Our target is a DUF4404 family protein from Porticoccaceae.

Here is its sequence, which may be one domain of the protein: MTSEDLKTQIQELRQQLEYASKTDSHVKDMFGSLMEDIVVLATQGPEEVDAEGVKDQLEQRATDFENRHPRIASLMRQLMDLLAKMGI

And here is the minibinder we start from: MSEREEKIEMLREALAASKEAVREAKEIKKNRGGGSSGKIKIIIILAIILFLVITFFVKLLLEDEEDEEEVEELEEEAEELEEELEELLD

Backbone model:
Amino acid sequence: MTSEDLKTQIQELRQQLEYASKTDSHVKDMFGSLMEDIVVLATQGPEEVDAEGVKDQLEQRATDFENRHPRIASLMRQLMDLLAKMGI
Amino acid sequence: MSEREEKIEMLREALAASKEAVREAKEIKKNRGGGSSGKIKIIIILAIILFLVITFFVKLLLEDEEDEEEVEELEEEAEELEEELEELLD
Repeated sequence: MTSEDLKTQIQELRQQLEYASKTDSHVKDMFGSLMEDIVVLATQGPEEVDAEGVKDQLEQRATDFENRHPRIASLMRQLMDLLAKMGI
Repeated sequence: MSEREEKIEMLREALAASKEAVREAKEIKKNRGGGSSGKIKIIIILAIILFLVITFFVKLLLEDEEDEEEVEELEEEAEELEEELEELLD
């Protein structure tokens, strides 16, 4: 089922980010900014969390990676598509 | 406070937020059909993203210099979060 597919996608994205961070110092800063934004969203509580806002943040970060790390951008978008297909 | 210490504190906060998100999602799933599907979707997405970011930075800190007890503790907590997330996704 889909839980193993999702875990595989997450692990591959982690591997690609690790490789990219060793060749591009900007990856660390880009992911740090993403973490800050997502922590704020997660701490607001489920009533205030906006699914469209989370999706917009993820798409913006995928676009940030697209020029220098198109594989990472592709994997981020695939993750979002997989979650949508699961009805999540 | 050094940049490393700021990252560790941020990871600790992110880990706590992710654990709380997973706990809320498990409560909704345990209550079965009581919660909104939109609400649980958002919580799961946030937990996955936080887990991704947390494990990325924990591995980076462990490879950077010396092993620190705080970073090793964060790694153990991230492993626990991974197990709880897998249970949630099943």

All the structures and binding effects we discuss are computed predictions, not measurements.

Round one makes two replacements in the binder, A21F and L60E. Relative to the start, the new design is predicted to bind better. The starting design cannot be placed reliably on the target, but now F21, in the binder's first helix, rests against the target's A42, G45 and P46. E60, in the second helix, forms a salt bridge with the target's K28. Either the added nonpolar surface or the charge pair could be responsible. We keep both, and this becomes our baseline, the best design so far.

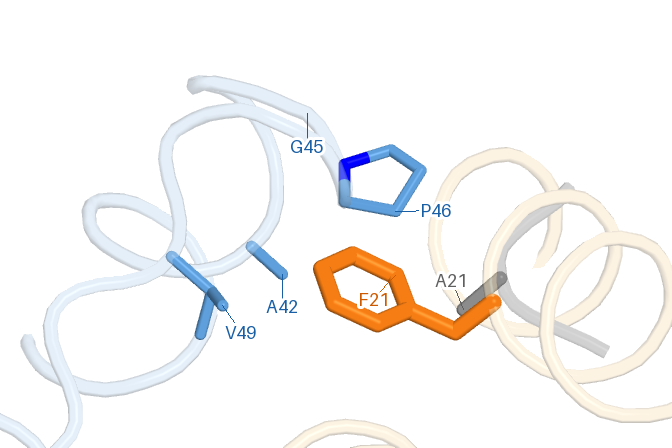
A21F beside the target's A42, G45, P46 and V49, with the old side chain gray, the new one orange and target residues blue. Throughout, dashed lines are the polar contacts of just the one model drawn; the text follows the consensus of the predictions, so the two can differ.

Round two is L52Y, and predicted binding is far worse than the baseline's. The leucine, in the second helix, lies against the target's L13 and R14. With tyrosine, the model no longer finds a dependable arrangement for the complex. Perhaps a rigid ring with a hydroxyl at its tip is too much for this space. Leucine stays.

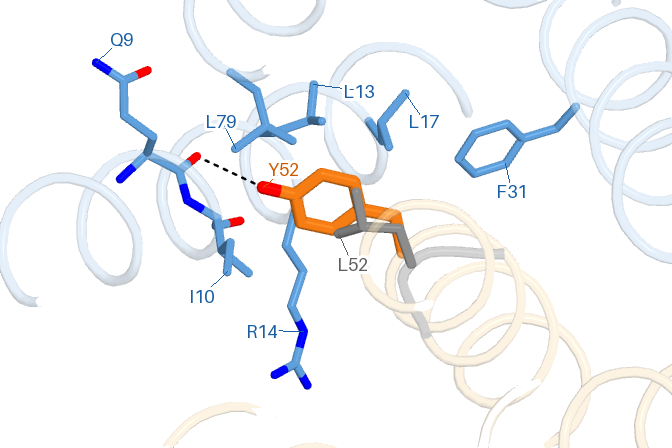
L52Y with the target's Q9, I10, L13, R14, L17, F31 and L79.

In round three, the K39F change is predicted to hurt binding. Binder K39, early in the second helix, hydrogen-bonds to the target backbone at P46 and E47, and leans on E47 and V49. Phenylalanine cannot make those side-chain bonds, and it takes a positive charge away from an acidic stretch. That may be why the placement becomes uncertain. We keep lysine.

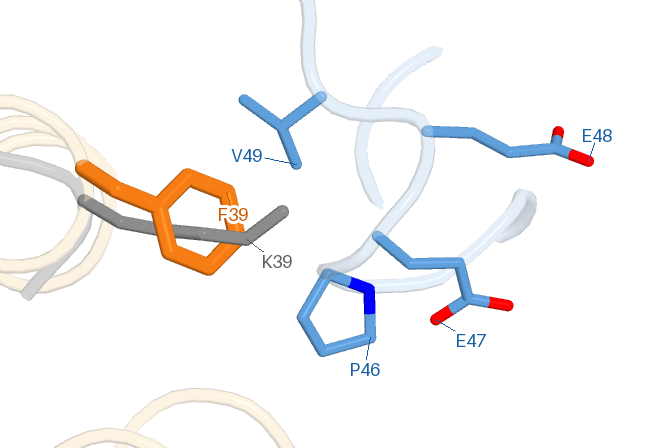
K39F near the target's P46, E47, E48 and V49.

Round four gives us the V53L mutant, which is expected to bind more avidly than the baseline. In the middle of the second helix, valine meets the target's F31 and M35, while leucine also reaches L34. The longer side chain seems to fill this hydrophobic patch better. Other contacts shift too: binder A14 gains the target's M35, for instance, while binder E82 loses a salt bridge to the target's R14. V53L joins the baseline.

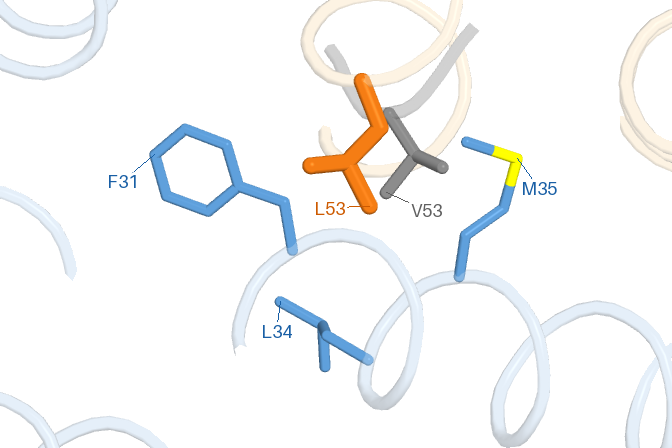
V53L with the target's F31, L34 and M35.

Round five pairs I44V with L46R, and relative to the baseline, the result is predicted to bind far worse. Both sit in the second helix, I44 against the target's L83 and I88, and L46 against its I38, V54 and L58. Afterward there is no trustworthy model of the complex. A charge among those greasy side chains is the natural suspect, but shortening I44 could also matter. Neither is kept.

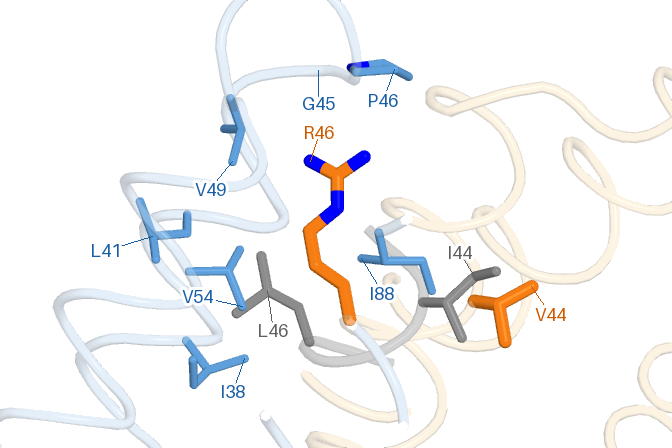
L46R and I44V with the target's I38, L41, G45, P46, V49, V54 and I88.

Round six is G38E, and computed binding is better than the baseline's. Glycine and glutamate alike only graze the target's A51, so the local contacts don't explain it. Elsewhere, binder F56 picks up the target's L17, while binder K41 and E86 lose contacts. One possibility is that glutamate, a better helix former than glycine, steadies the start of the second helix. We carry it forward.

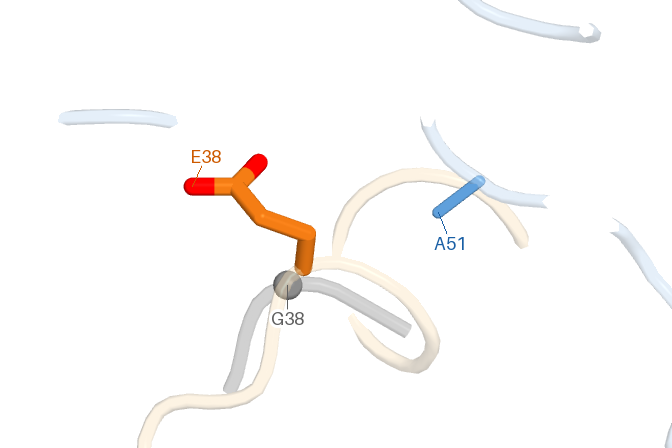
G38E next to the target's A51.

In round seven, the D67V change is predicted to be neutral for binding. This position lies in a binder loop, and neither residue makes lasting contact with the target, which fits the result. Binder K41 gains a hydrogen bond to the backbone of the target's M86, without apparent benefit. The baseline stands.

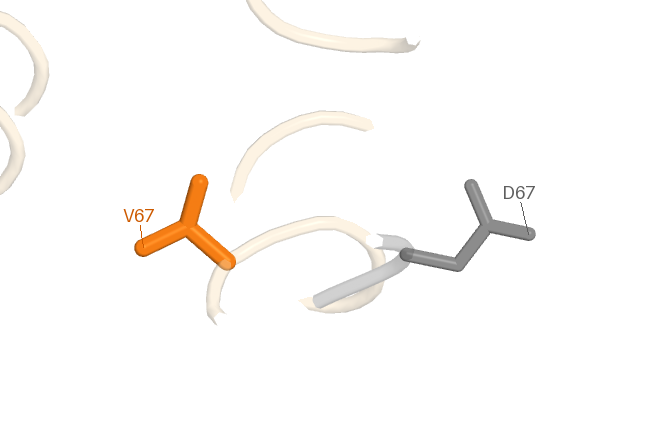
D67V, with the old binder laid onto the new pose and no target residue close enough to draw.

Round eight combines L53V and E86D, and this mutant is expected to bind far less avidly than the baseline. Back at valine, position 53 loses the target's L34. In the third helix, D86 sits more firmly against the target's K7 than E86 does. Meanwhile, binder L11 and A14 both let go of the target's M35. Undoing round four plausibly contributes, though we cannot apportion the loss between the replacements. We drop both.

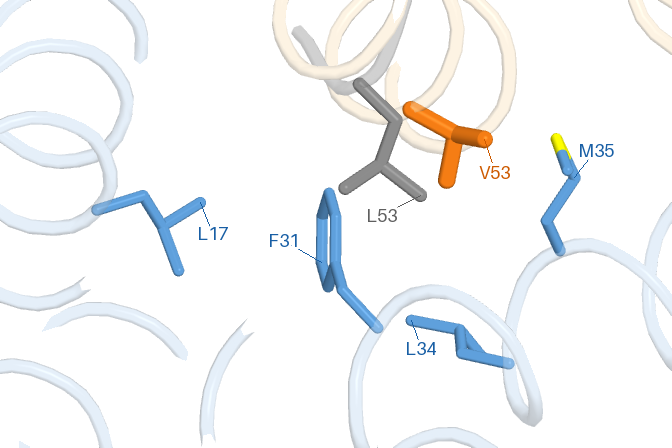
L53V with the target's L17, F31, L34 and M35.

Round nine is I45L, which is predicted to bind better than the baseline. Isoleucine, in the second helix, contacts the target's M80 and L83. Leucine holds those and adds L58 and L79. The two residues are the same size, so the gain likely comes from shape, with leucine branching farther from the backbone. Nearby, binder I44 loses the target's L83, and binder K41 gains a hydrogen bond to the target's M86 backbone. This is our new baseline.

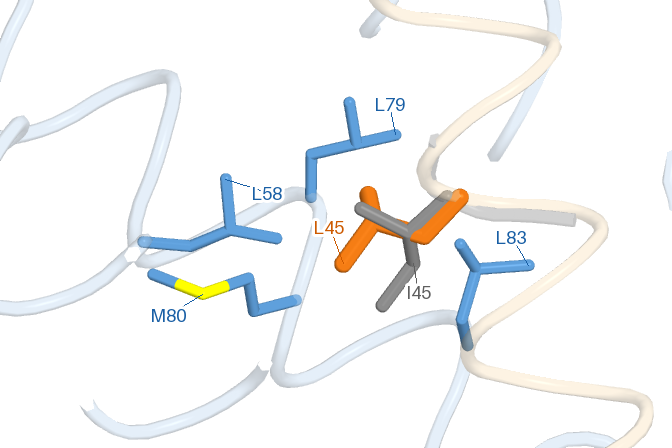
I45L among the target's L58, L79, M80 and L83.

Round ten is F57Q, and modelled binding is far worse than the baseline's. The phenylalanine, in the second helix, covers the target's F31, G32 and M35, whereas glutamine only brushes them. A target glycine leaves room for a flat ring to lie close, and a flexible, polar side chain is presumably a poor substitute. Binder A14 also loses the target's M35. F57 stays.

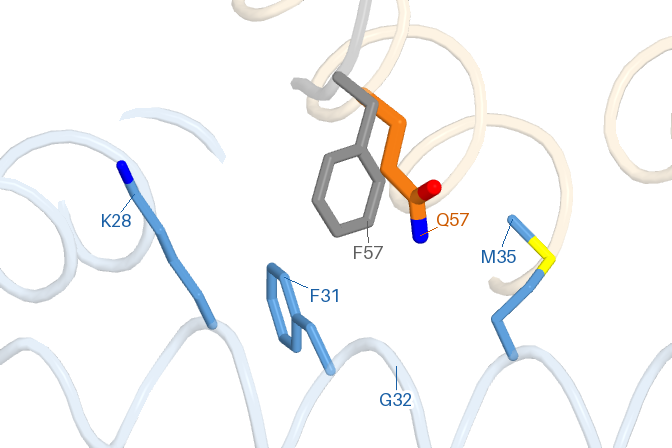
F57Q with the target's K28, F31, G32 and M35.

In round eleven, the D90L change is expected to be neutral for binding. At the binder's C-terminus, aspartate just skims the target's S3, and leucine finds no steady partner. An extra hydrophobic side chain seems to offer little with nothing to bury it against. We leave the baseline alone.

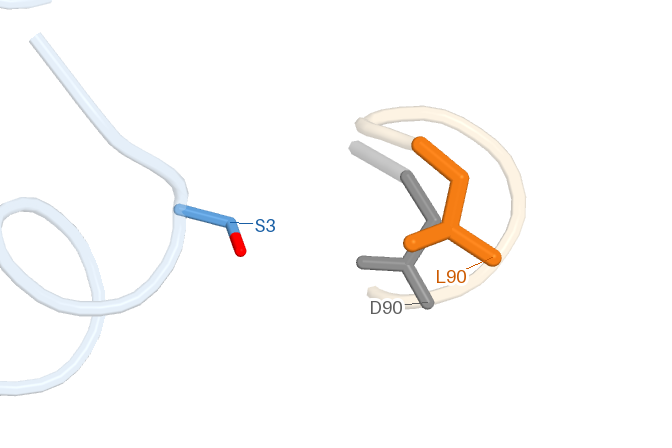
D90L near the target's S3.

Round twelve brings the F21L mutant, which is expected to bind about as well as the baseline. Here F21 spans the target's I38, L41, A42 and P46, and leucine keeps only A42. Small gains elsewhere, including a salt bridge from binder D90 to the target's K7, come with other losses. So the ring appears dispensable at this stage, despite its broad footprint. With nothing gained, we retain F21.

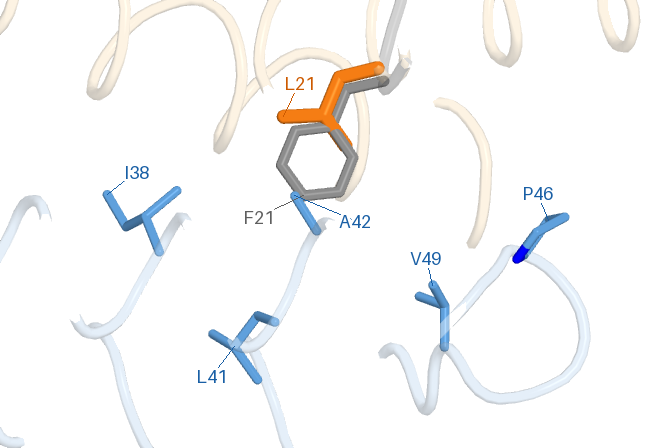
F21L with the target's I38, L41, A42, P46 and V49.

Round thirteen pairs A14I with L46R, and relative to the baseline, this design is predicted to bind far worse. Binder A14, in the first helix, sits against the target's M35, and binder L46 nestles among the target's I38, L41, V54 and L58. The mutant cannot be positioned with any confidence. Both designs containing L46R lose their placement, which points to the arginine. Still, we have not seen it alone, and isoleucine might crowd the target's M35. Neither goes forward.

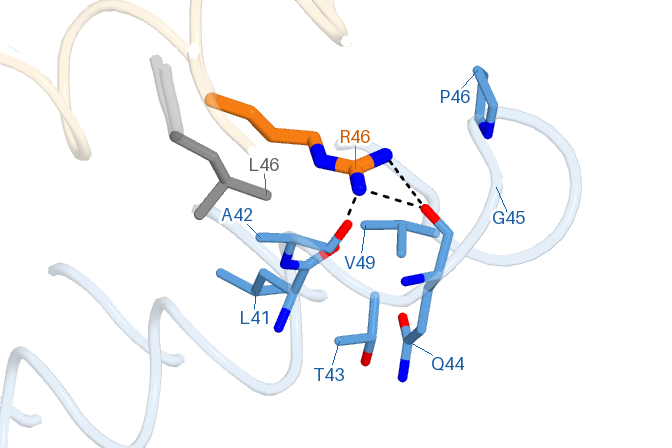
L46R with the target's L41, A42, T43, Q44, G45, P46 and V49.

Round fourteen is E24R, and predicted binding is on par with the baseline's. The glutamate, in the first helix, rests on the target's P46 and E47. Arginine keeps P46 and hydrogen-bonds to the target backbone at A42 and Q44. However, binder K39 loses the target's E47 and bonds to the P46 backbone instead. These shifts may simply cancel, and E24 remains.

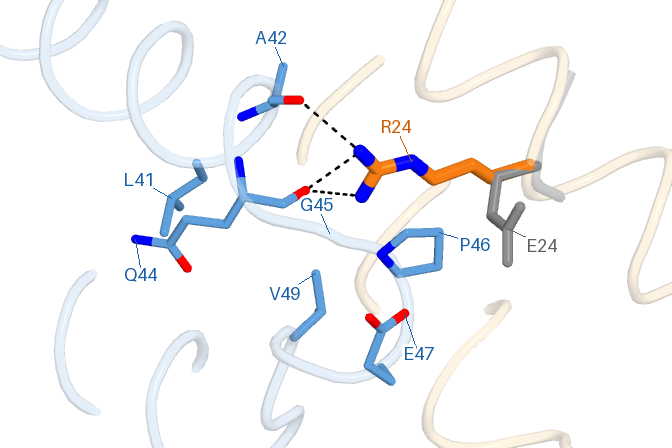
E24R with the target's L41, A42, Q44, G45, P46, E47 and V49.

In round fifteen, the E82Q change comes out neutral for predicted binding. Neither residue at this third-helix position holds on to the target. The earlier salt bridge to the target's R14 has been absent since round four, so removing the charge seems to cost little. The baseline is unchanged.

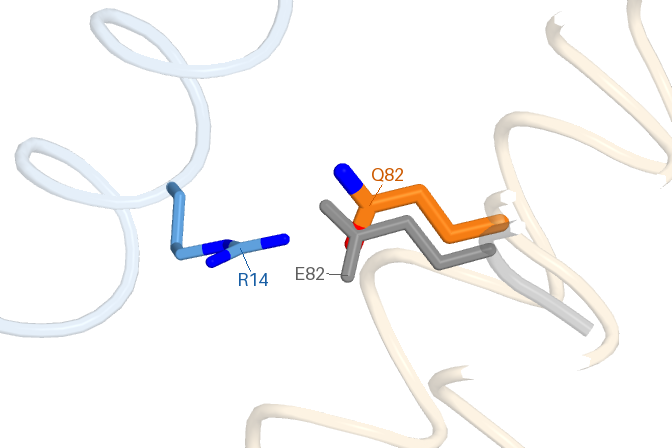
E82Q near the target's R14.

Round sixteen gives the L11H mutant, which is expected to bind far less avidly than the baseline. Leucine, in the first helix, presses against the target's M35, and histidine hardly reaches it. Farther along, binder A17 loses the target's V39, and binder F21 loses the target's I38 and L41. This suggests that a polar ring here unsettles much of the helix. We stay with leucine.

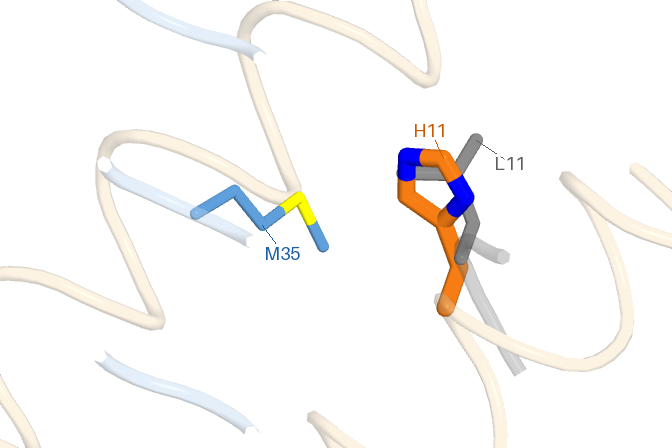
L11H beside the target's M35.

Round seventeen is F56H, and relative to the baseline, it is predicted to bind about the same. In the second helix, F56 touches the target's L17, E18, S21, K28 and F31. Histidine keeps only E18 and F31, but makes a hydrogen bond to E18. These surroundings are partly polar, so that bond may offset the lost packing. We keep F56.

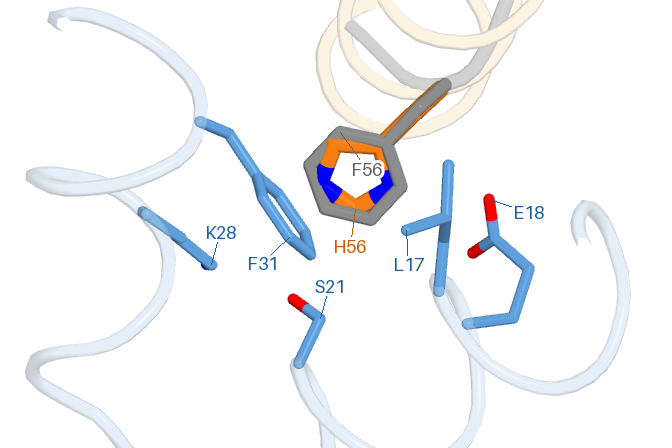
F56H with the target's L17, E18, S21, K28 and F31.

Round eighteen is I54M, and computed binding is far worse than the baseline's. Both side chains make only glancing contact with the target's M35, and binder F56 loses the target's L17. That hardly explains so large a drop. Isoleucine may support the binder's own fold around the second helix, though that is a guess. I54 stays.

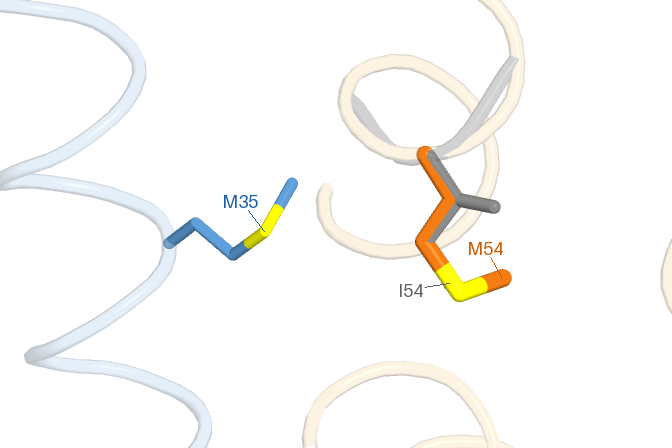
I54M beside the target's M35.

In round nineteen, the L89G change is predicted to hurt binding badly. Leucine, at the end of the third helix, lies against the target's L6. Glycine makes only faint contact with the target's T2, S3, L6 and M86. Binder I48 picks up L6, and the salt bridge from binder E82 to the target's R14 returns, but these apparently cannot make up for losing a hydrophobic anchor and perhaps fraying the helix. We keep leucine.

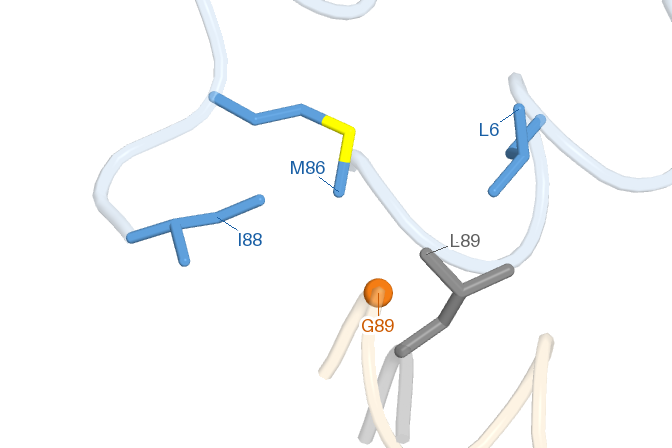
L89G with the target's L6, M86 and I88.

So our best design is the one from round nine, carrying A21F, G38E, I45L, V53L and L60E. It is predicted to bind far better than the start, with a confidently modelled interface.

Here is its sequence: MSEREEKIEMLREALAASKEFVREAKEIKKNRGGGSSEKIKIIILLAIILFLLITFFVKELLEDEEDEEEVEELEEEAEELEEELEELLD

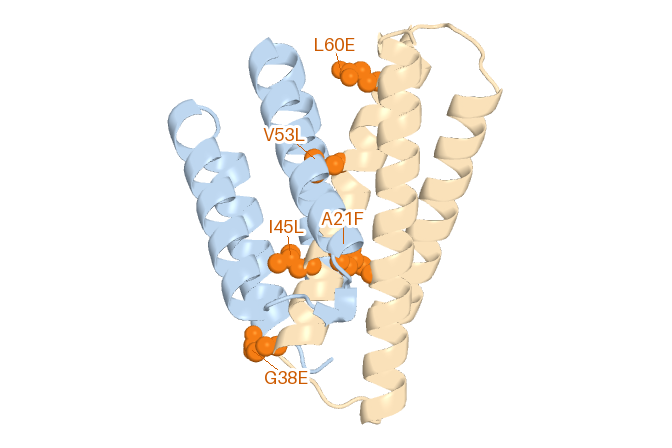
The whole final complex, with the target pale blue, the binder pale orange and side chains that differ from the start as orange spheres.

What does this target want, then? The predictions favor a long hydrophobic face on the binder's second helix. They prefer leucine at 45, among the target's L58, L79, M80 and L83, and leucine at 53, against its F31, L34 and M35. Binder L46 and L52 lie in the same interface, and F57 supplies a ring over the target's G32. The flanking helices add L11 against the target's M35 and L89 against its L6.

Around that core, the predictions favor binder K39 by the target's E47 backbone, and glutamate over glycine at binder position 38. Binder E60 pairs with the target's K28, although its own contribution is never isolated. Binder positions 21, 24 and 56 tolerate the alternatives tried, as do 67, 82 and 90, which have little contact to lose.

What should we avoid? The predictions argue against polar replacements at binder positions 11 and 57, tyrosine at 52, phenylalanine at 39, methionine at 54, glycine at 89 and, probably, arginine at 46. The clearest predicted gains from packing come from modest changes in shape that let a nonpolar side chain reach more of the target's nonpolar surface.